A tyrosine on one of the target's helices is the landmark of this site, offering a broad aromatic ring between a β-strand and an acidic loop. The target was a bacterial protein containing a HicB-like antitoxin domain, and the binder was a nanobody, numbered sequentially along its chain. All structures and effects described here were predicted by modelling, and none was tested experimentally.

Target: MLFTVIVSKEDNWYIAKCVENSVASQGKTIEEAIANLKETLELYYEGEEIQKPQMPPLITTIEVAV

Starting nanobody: QVQLVESGGGLVQPGGSLRLSCAASGFTIEFIIMGWYRQAPGKQRELVARFINEGLTKYADSVKGRFTISGDNAKNTVYLQMNSLKPEDTAVYYCNARGPPEYFGGGKGEYWGQGTQVTVSS

Predicted starting complex, target first:
């Protein structure tokens, strides 16, 4: 099952946040933050029946003159 | 050292309320799956409620609408507000923490408190 992850940096930490459920995890590297989020989601949903997810959202950026 | 200390249990009449607290030390609860379980005499331990961050919360069907789990990151404490208590809620209530072992400083990825007794009786 696929989940959408946004990673941001806060001070000396990376925060990986799942878009679909707002669960967040942290790590000292991007890879660590994502790995911790993956493990946390697997633990949380252990033994649960999860509805089939929709396609992941498309993500982009735009520039605005402000 | 990881430690979970429950408090707030006691004897209450049917229809009453209690608030359980679980003070955590040795780790920060913010990124941890925190939960409450209960075990009645002669029965298996069962999930009551669990949550992580502001993202996900789950309740057992038997307590939905009556119990509320919440957390206070500043106090590193998790709460269970129990309203409209019934004799069937009588049990030892245990705090549970699950997550990546590194969030606990390594070692295990799951820890339990000692439990607090809740008795609902006329």
């Amino acid at each position: 099952m696929l989940f959408t992850v946004i990673v941001s940096k806060e001070d000396n930490w990376y925060i990986a946040k799942c878009v679909e459920n707002s669960v967040a995890s942290q790590g000292k590297t991007i890879e660590e933050a994502i790995a911790n989020l993956k493990e946390t989601l697997e633990l949380y949903y252990e033994g649960e029946e999860i509805q089939k997810p929709q396609m992941p959202p498309l993500i982009t950026t735009i520039e605005v003159a402000v | 050292q990881v430690q979970l200390v429950e408090s707030g249990g006691g004897l209450v009449q049917p229809g009453g309320s209690l608030r359980l607290s679980c003070a955590a030390s040795g780790f920060t609860i913010e990124f941890i799956i925190m939960g409450w379980y209960r075990q009645a005499p002669g029965k298996q331990r069962e999930l009551v409620a669990r949550f992580i961050n502001e993202g996900l919360t789950k309740y057992a069907d038997s307590v939905k609408g009556r119990f509320t789990i919440s957390g206070d990151n500043a106090k590193n404490t998790v709460y269970l507000q129990m309203n409209s208590l019934k004799p069937e809620d009588t049990a030892v209530y245990y705090c549970n923490a699950r997550g990546p072992p590194e969030y606990f400083g390594g070692g295990k990825g799951e820890y339990w408190g000692q439990g607090t007794q809740v008795t609902v009786s006329s």

That landmark, the target's Tyr44, began in contact with the binder's CDR1 and CDR2 loops. Each round made replacements in the running best, initially the starting nanobody.

## Round 1

Arg50→Lys, Leu56→Ala and Lys58→Ile altered CDR2. Arg50 had hydrogen-bonded to the target's Tyr44 backbone and, like Lys58, paired with its Glu48; Leu56 had touched its Asn21, Val23, Tyr44 and Tyr45. Introducing these replacements increased predicted affinity, and they were carried forward.

Lys50 kept the hydrogen bond and salt bridge, Ala56 made a backbone hydrogen bond to Tyr44, and Ile58 lay against Tyr44 and Glu48. One positive charge may have sufficed here, leaving position 58 free for nonpolar contact.

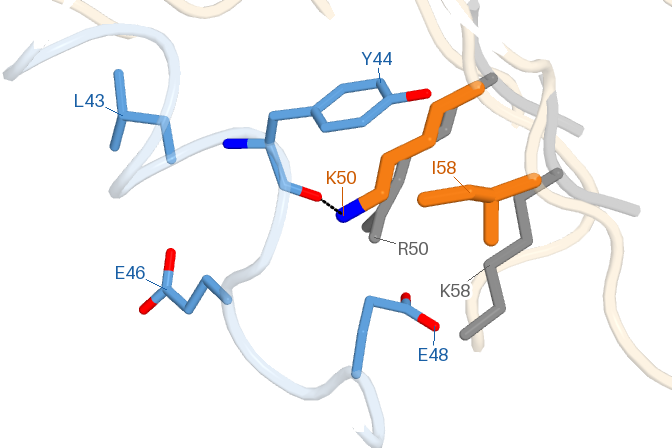
Arg50→Lys and Lys58→Ile near the target's Tyr44 and Glu48, with old side chains gray, new ones orange and target residues blue. These views use one predicted model apiece and draw its polar contacts as dashes; the description keeps to bonds found in a majority of the models.

## Round 2

Ile33→Val, Gly55→Asp and Tyr103→Phe spanned all three CDRs. On the target, Ile33 had touched Thr40, Leu43 and Tyr44, Gly55 had grazed residues 21–23, and Tyr103 had hydrogen-bonded to Gln26 and Asn36. Set against the running best, this variant was a stronger predicted binder and took its place.

Val33 retained Tyr44, Asp55 remained peripheral, and Phe103 rested on Asn36 without hydrogen bonds. The binder's Asn53 switched its backbone partner from the target's Ala24 to Ser22. These contacts did not readily explain the gain.

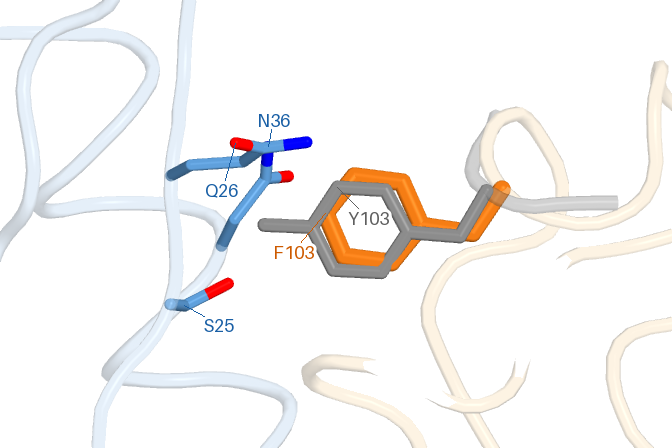
Tyr103→Phe beside the target's Ser25, Gln26 and Asn36.

## Round 3

Next came Phe31→Trp, Ala56→Met and Glu102→Tyr. Phe31 had covered the target's Ile15 and strand residues Ala24, Ser25 and Gln26; Ala56 had touched its Val23, and Glu102 had sat near its like-charged Glu32. Together they were a large setback for predicted binding.

Met56 and Tyr102 added contacts, but Trp31 lost Ile15, and the binder's Lys50 lost its salt bridge. The bulkier side chains may have disturbed the fit.

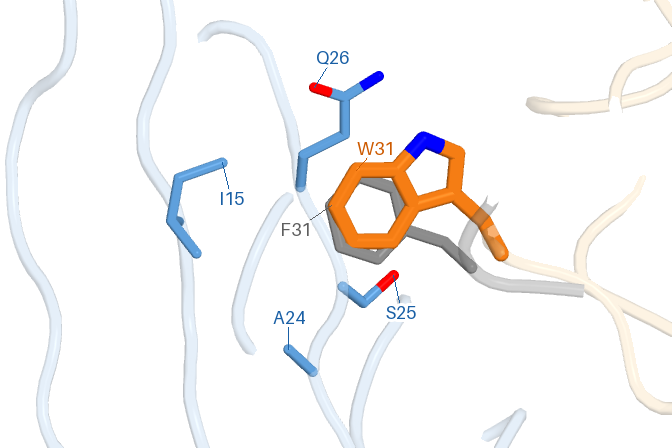
Phe31→Trp beside the target's Ile15, Ala24, Ser25 and Gln26.

## Round 4

Phe31→Gln, Ile52→Leu and Phe103→Tyr were evaluated at residues that had touched, respectively, the target's strand, its Val23 and Tyr44, and its Asn36. The resulting binder was predicted to be far looser than the running best.

Leu52 added the target's Thr40 and Tyr103 regained its hydrogen bonds, but Gln31 lost Ile15 and the binder's Lys50 again lost its salt bridge. A flexible, polar glutamine plausibly covered the strand less well than a flat ring.

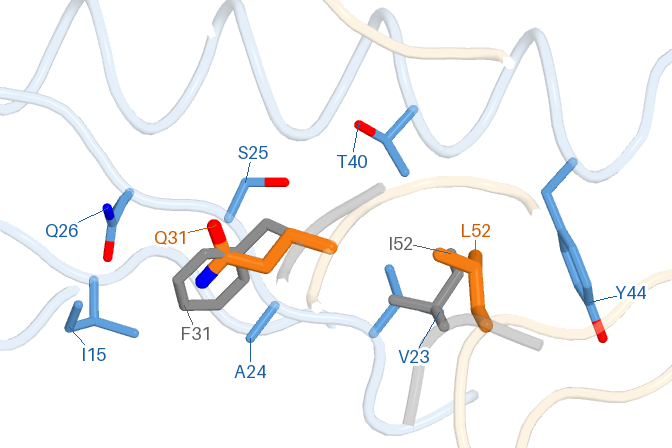
Phe31→Gln and Ile52→Leu near the target's Val23 through Gln26 and Tyr44.

## Round 5

Ile52→Val, Ala56→Val and Pro100→Asn changed both CDR2 contacts with the target's Val23 and a CDR3 proline resting on its helix at Asn36 and Glu39. Much weaker binding was computed.

The variant could not be placed reliably, so its contacts were unknown. Proline restricts the backbone, and removing it may have loosened CDR3.

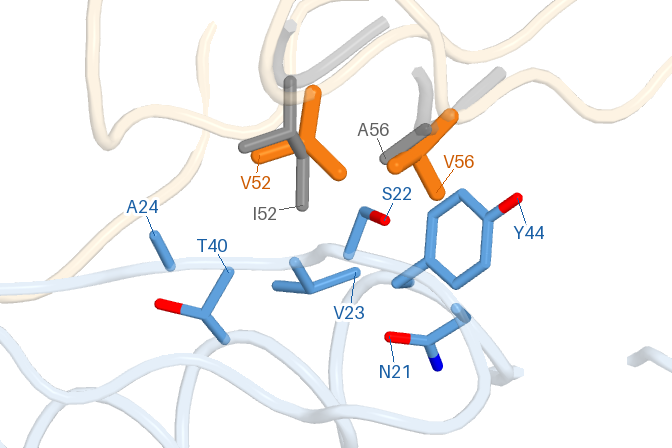
Ile52→Val and Ala56→Val near the target's Val23 and Tyr44.

## Round 6

Phe31→Leu, Asn53→Arg and Pro100→Ala replaced the ring on the target's strand, the hydrogen bond partner of its Ser22, and the proline on its helix. Introducing them sharply decreased predicted affinity.

No dependable binding geometry emerged. With separate parts of the interface altered at once, no single cause could be assigned.

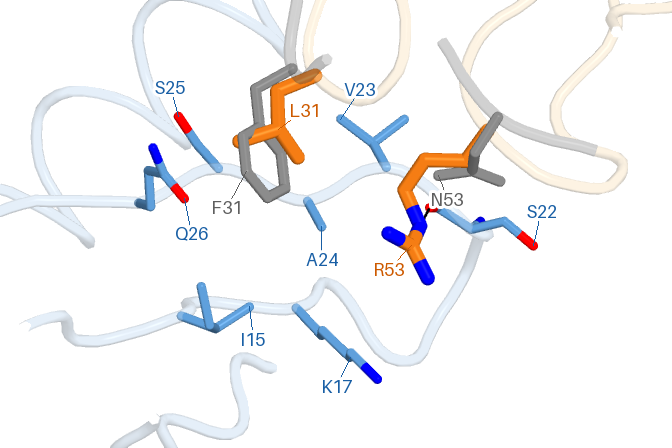
Phe31→Leu and Asn53→Arg along the target's strand from Ser22 to Gln26.

## Round 7

Phe31→Ile and Asn53→Glu revisited those strand contacts, while Phe103→Gly removed the ring beside the target's Asn36. Against the running best, this variant was a far weaker predicted binder.

Its placement was also uncertain. Losing both rings probably cost contact area, and glutamate, unlike asparagine, cannot normally donate a side-chain hydrogen bond.

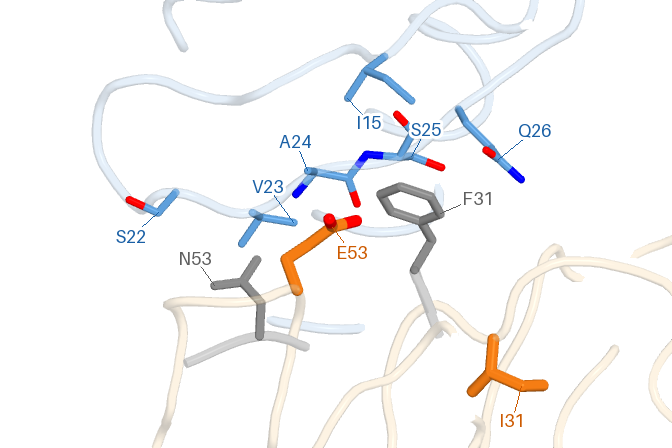
Phe31→Ile and Asn53→Glu, laid onto the earlier design's pose, near the target's Ser22 through Gln26.

## Round 8

Asp55→Glu came with two reversions, Ala56→Leu and Ile58→Lys. Asp55 had skimmed the target's Asn21 and Ser22, Ala56 had touched its Val23, and Ile58 its Tyr44 and Glu48. The combination was a major setback for predicted binding.

Glu55 hydrogen-bonded to Ser22 and Leu56 met Asn21 and Tyr44, but Lys58 lost Tyr44 and formed no salt bridge. The binder's Lys50 also lost a hydrogen bond to the target's Glu46 backbone. Read with round 1, this suggested a preference for a small residue at 56, isoleucine at 58, or both.

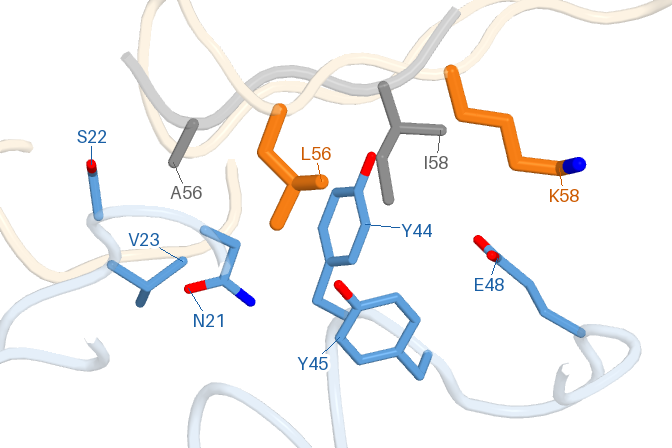
Ala56→Leu and Ile58→Lys near the target's Val23, Tyr44 and Glu48.

## Round 9

Arg98→Gly, Gly99→Ala and Pro100→His rewrote a stretch of CDR3. Arg98 had touched the target's Leu43 and paired with its Glu46, Gly99 had brushed the helix, and Pro100 had rested on it. The resulting binder was predicted to be much looser than the running best.

No trustworthy complex was obtained. Giving up a salt bridge and the proline's rigidity together was a plausible cause.

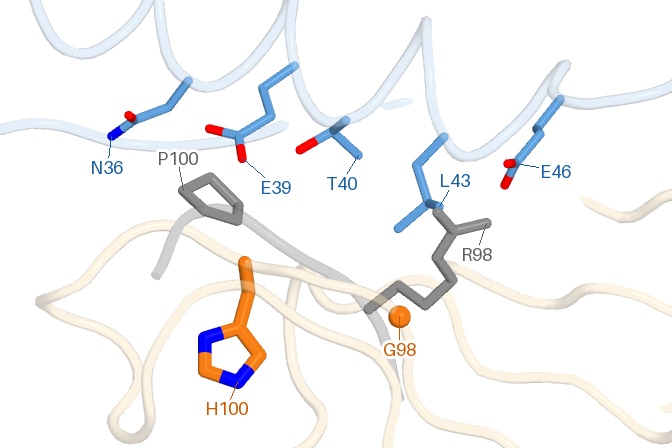
Arg98→Gly and Pro100→His near the target's Asn36, Glu39, Leu43 and Glu46.

## Round 10

Ile52→Gln, Arg98→Lys and Glu102→Ser were tried together. On the target, Ile52 had touched Val23 and Tyr44, Arg98 had engaged Leu43 and Glu46, and Glu102 had lain near Glu32. Tighter binding was computed, and this became the running best.

Gln52 kept the old contacts, reached Thr40 and hydrogen-bonded to the Ala24 backbone. Lys98 preserved the salt bridge, while Ser102 made no lasting contact. The new hydrogen bond and relief of charge repulsion could each have helped.

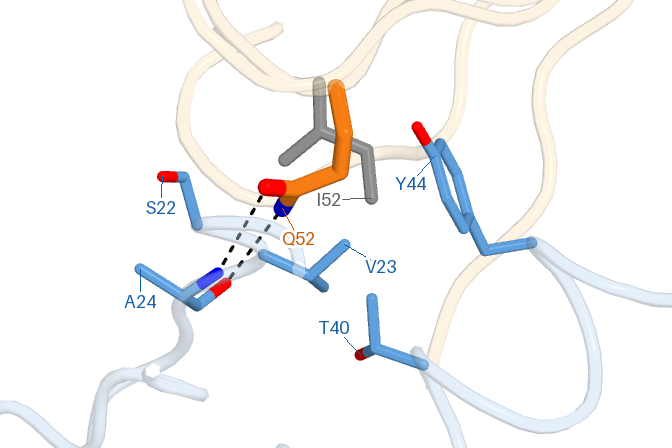
Ile52→Gln among the target's Val23, Ala24, Thr40 and Tyr44.

## Round 11

Val33→Thr, Gln52→Asn and Ile58→Val each changed a residue touching the target's Tyr44. Introducing them greatly decreased predicted affinity.

Thr33 and Val58 still met the ring. Asn52 kept the hydrogen bond to the target's Ala24 but fell short of Thr40 and Tyr44, and the binder's Ala56 and Thr57 also lost hold of Tyr44. Shorter or more polar neighbors probably enclosed the tyrosine less well.

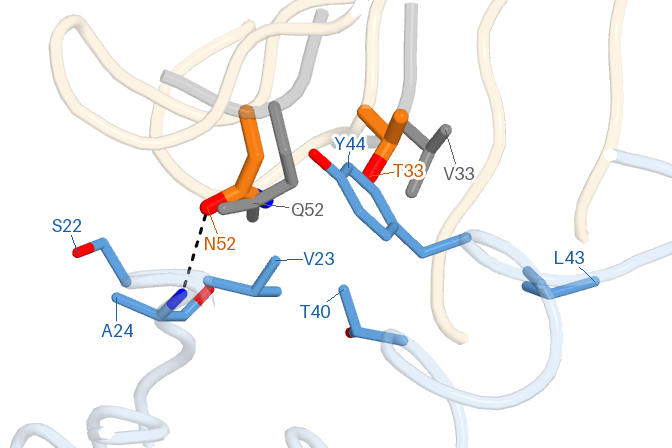
Val33→Thr and Gln52→Asn near the target's Ala24, Thr40 and Tyr44.

## Round 12

Glu30→Arg, Gln52→Leu and Gly99→Ala followed. Glu30 had made no persistent contact, Gln52 had bridged the target's strand and helix, and Gly99 had grazed its Glu39 and Leu43. This variant was predicted to be roughly equivalent to the running best, which was retained.

Arg30 formed a salt bridge with the target's Glu10, Leu52 touched Val23, Ala24 and Tyr44 without the hydrogen bond, and Ala99 brushed Leu43. Either gains offset losses or each change mattered little.

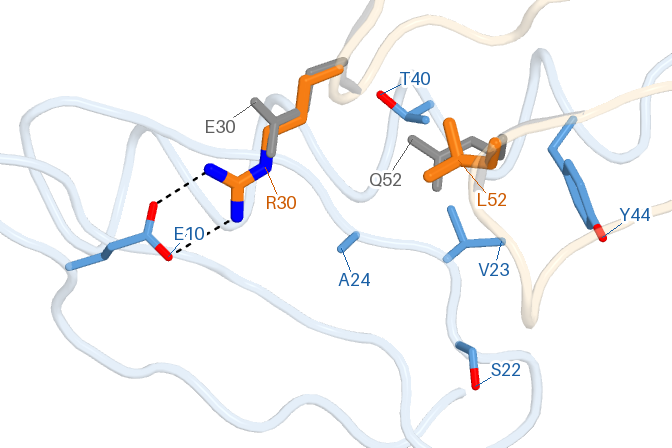
Glu30→Arg and Gln52→Leu with the target's Glu10, Ala24 and Tyr44.

## Round 13

Glu30→Arg and Gln52→Leu returned with Gly107→Asp, at a CDR3 position that had made no steady contact. The set was about neutral for predicted binding and was not kept.

Arg30 again paired with the target's Glu10, Leu52 now also reached its Thr40, and Asp107 stayed unengaged. Leucine's acceptability here, at least alongside Arg30, pointed toward the other replacements in round 4.

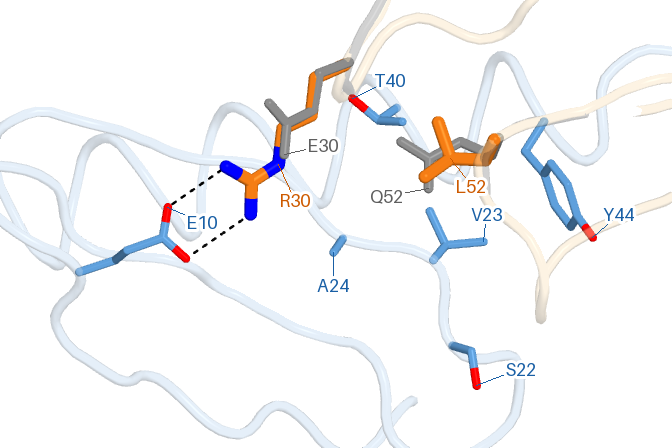
Glu30→Arg and Gln52→Leu with the target's Glu10, Thr40 and Tyr44.

## Round 14

Phe31→Tyr, Pro100→Leu and Pro101→Gly were evaluated. Phe31 had covered the target's Ala24 through Gln26, Pro100 had touched its Asn36 and Glu39, and Pro101 had skimmed Glu39. The resulting binder was predicted to be looser than the running best.

Tyr31 kept the strand contacts, but Leu100 lost Asn36 and Gly101 disengaged. A more flexible CDR3 was a likely cause, though the added hydroxyl could also have contributed.

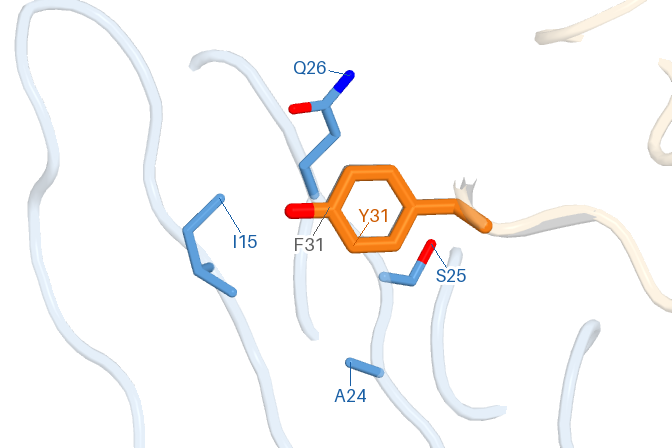
Phe31→Tyr beside the target's Ala24, Ser25 and Gln26.

## Round 15

Phe31→Met, Asn53→Leu and Ile58→Leu altered the ring on the target's strand, the hydrogen bond to its Ser22, and the contact with its Tyr44 and Glu48. Far weaker binding was computed.

Met31 stayed on the strand, but Leu53 lost the hydrogen bond and Leu58 only grazed its partners. The binder's Gln52 also lost the target's Thr40 and Tyr44, suggesting that CDR2 as a whole sat less snugly.

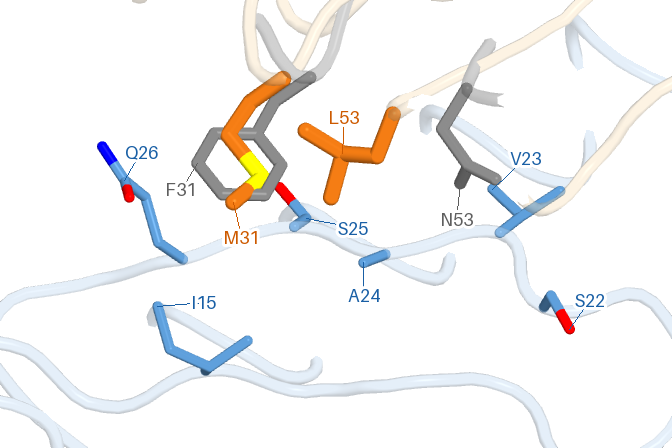
Phe31→Met and Asn53→Leu along the target's Ser22 through Gln26.

## Round 16

Ile58→Leu recurred with Gly99→Asn and Phe103→Leu. On the target, Ile58 had touched Tyr44 and Glu48, Gly99 had brushed the helix, and Phe103 had rested on Asn36. Introducing these replacements decreased predicted affinity.

Leu58 kept both contacts this time. Asn99 disengaged, Leu103 scarcely reached Asn36, and the binder's Pro100 left the helix, so the loss probably arose in CDR3.

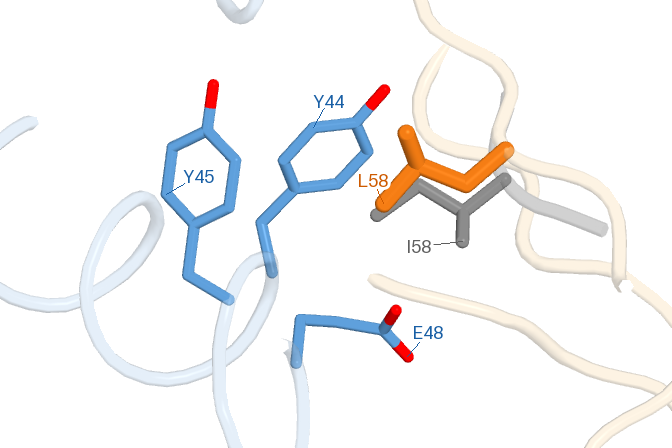
Ile58→Leu beside the target's Tyr44, Tyr45 and Glu48.

## Round 17

Phe31→Ser, Thr57→Leu and Ile58→Tyr changed the ring on the target's strand, a residue whose backbone hydrogen-bonded to its Tyr44, and the isoleucine against Tyr44 and Glu48. Set against the running best, this variant was a much weaker predicted binder.

Ser31 hydrogen-bonded to the target's Gln26 but no longer covered the strand, and Leu57 kept the backbone bond. Tyr58 moved to the target's Ile50, while the binder's Lys50 lost its salt bridge. The new contacts apparently could not repay those losses.

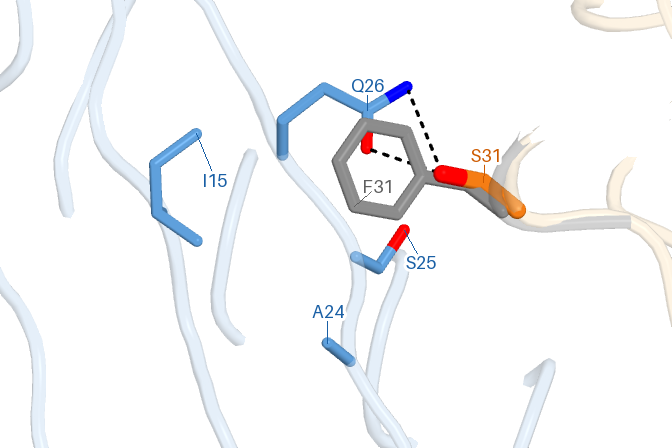
Phe31→Ser beside the target's Ala24, Ser25 and Gln26.

## What the predictions favored

The best design was that of round 10, combining the replacements of rounds 1, 2 and 10. It was predicted to bind far better than the start, with a confidently modelled interface.

Final nanobody: QVQLVESGGGLVQPGGSLRLSCAASGFTIEFIVMGWYRQAPGKQRELVAKFQNEDATIYADSVKGRFTISGDNAKNTVYLQMNSLKPEDTAVYYCNAKGPPSFFGGGKGEYWGQGTQVTVSS

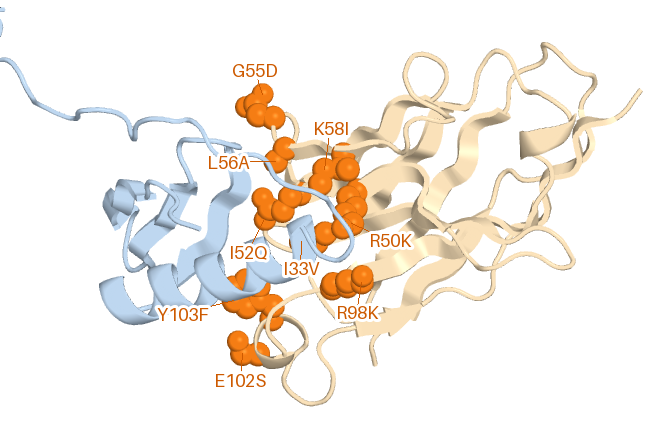
The final complex, with the target pale blue, the binder pale orange and side chains differing from the start as orange spheres.

Because replacements always came in groups, individual preferences remained inferences. The predictions favored enclosing the target's Tyr44 with the binder's Val33, small Ala56, branched Ile58 and the backbone hydrogen bond of Thr57. Position 52 suited a side chain spanning strand and helix: glutamine, or leucine alongside Arg30. The target's acidic Glu48 and Glu46 were matched by positive charges at binder positions 50 and 98.

Along the target's strand, the predictions favored the binder's flat Phe31 and hydrogen-bonding Asn53; along its helix, rigid Pro100 and aromatic Phe103. Every variant replacing Phe31, Asn53, Ile58 or Pro100 fared worse. The models also argued for avoiding bulk at 56, shortening at 52 and, more tentatively, an acid at 102 near the target's Glu32. Added peripheral contacts brought no evident predicted gain, and did not make up for disturbing these central ones.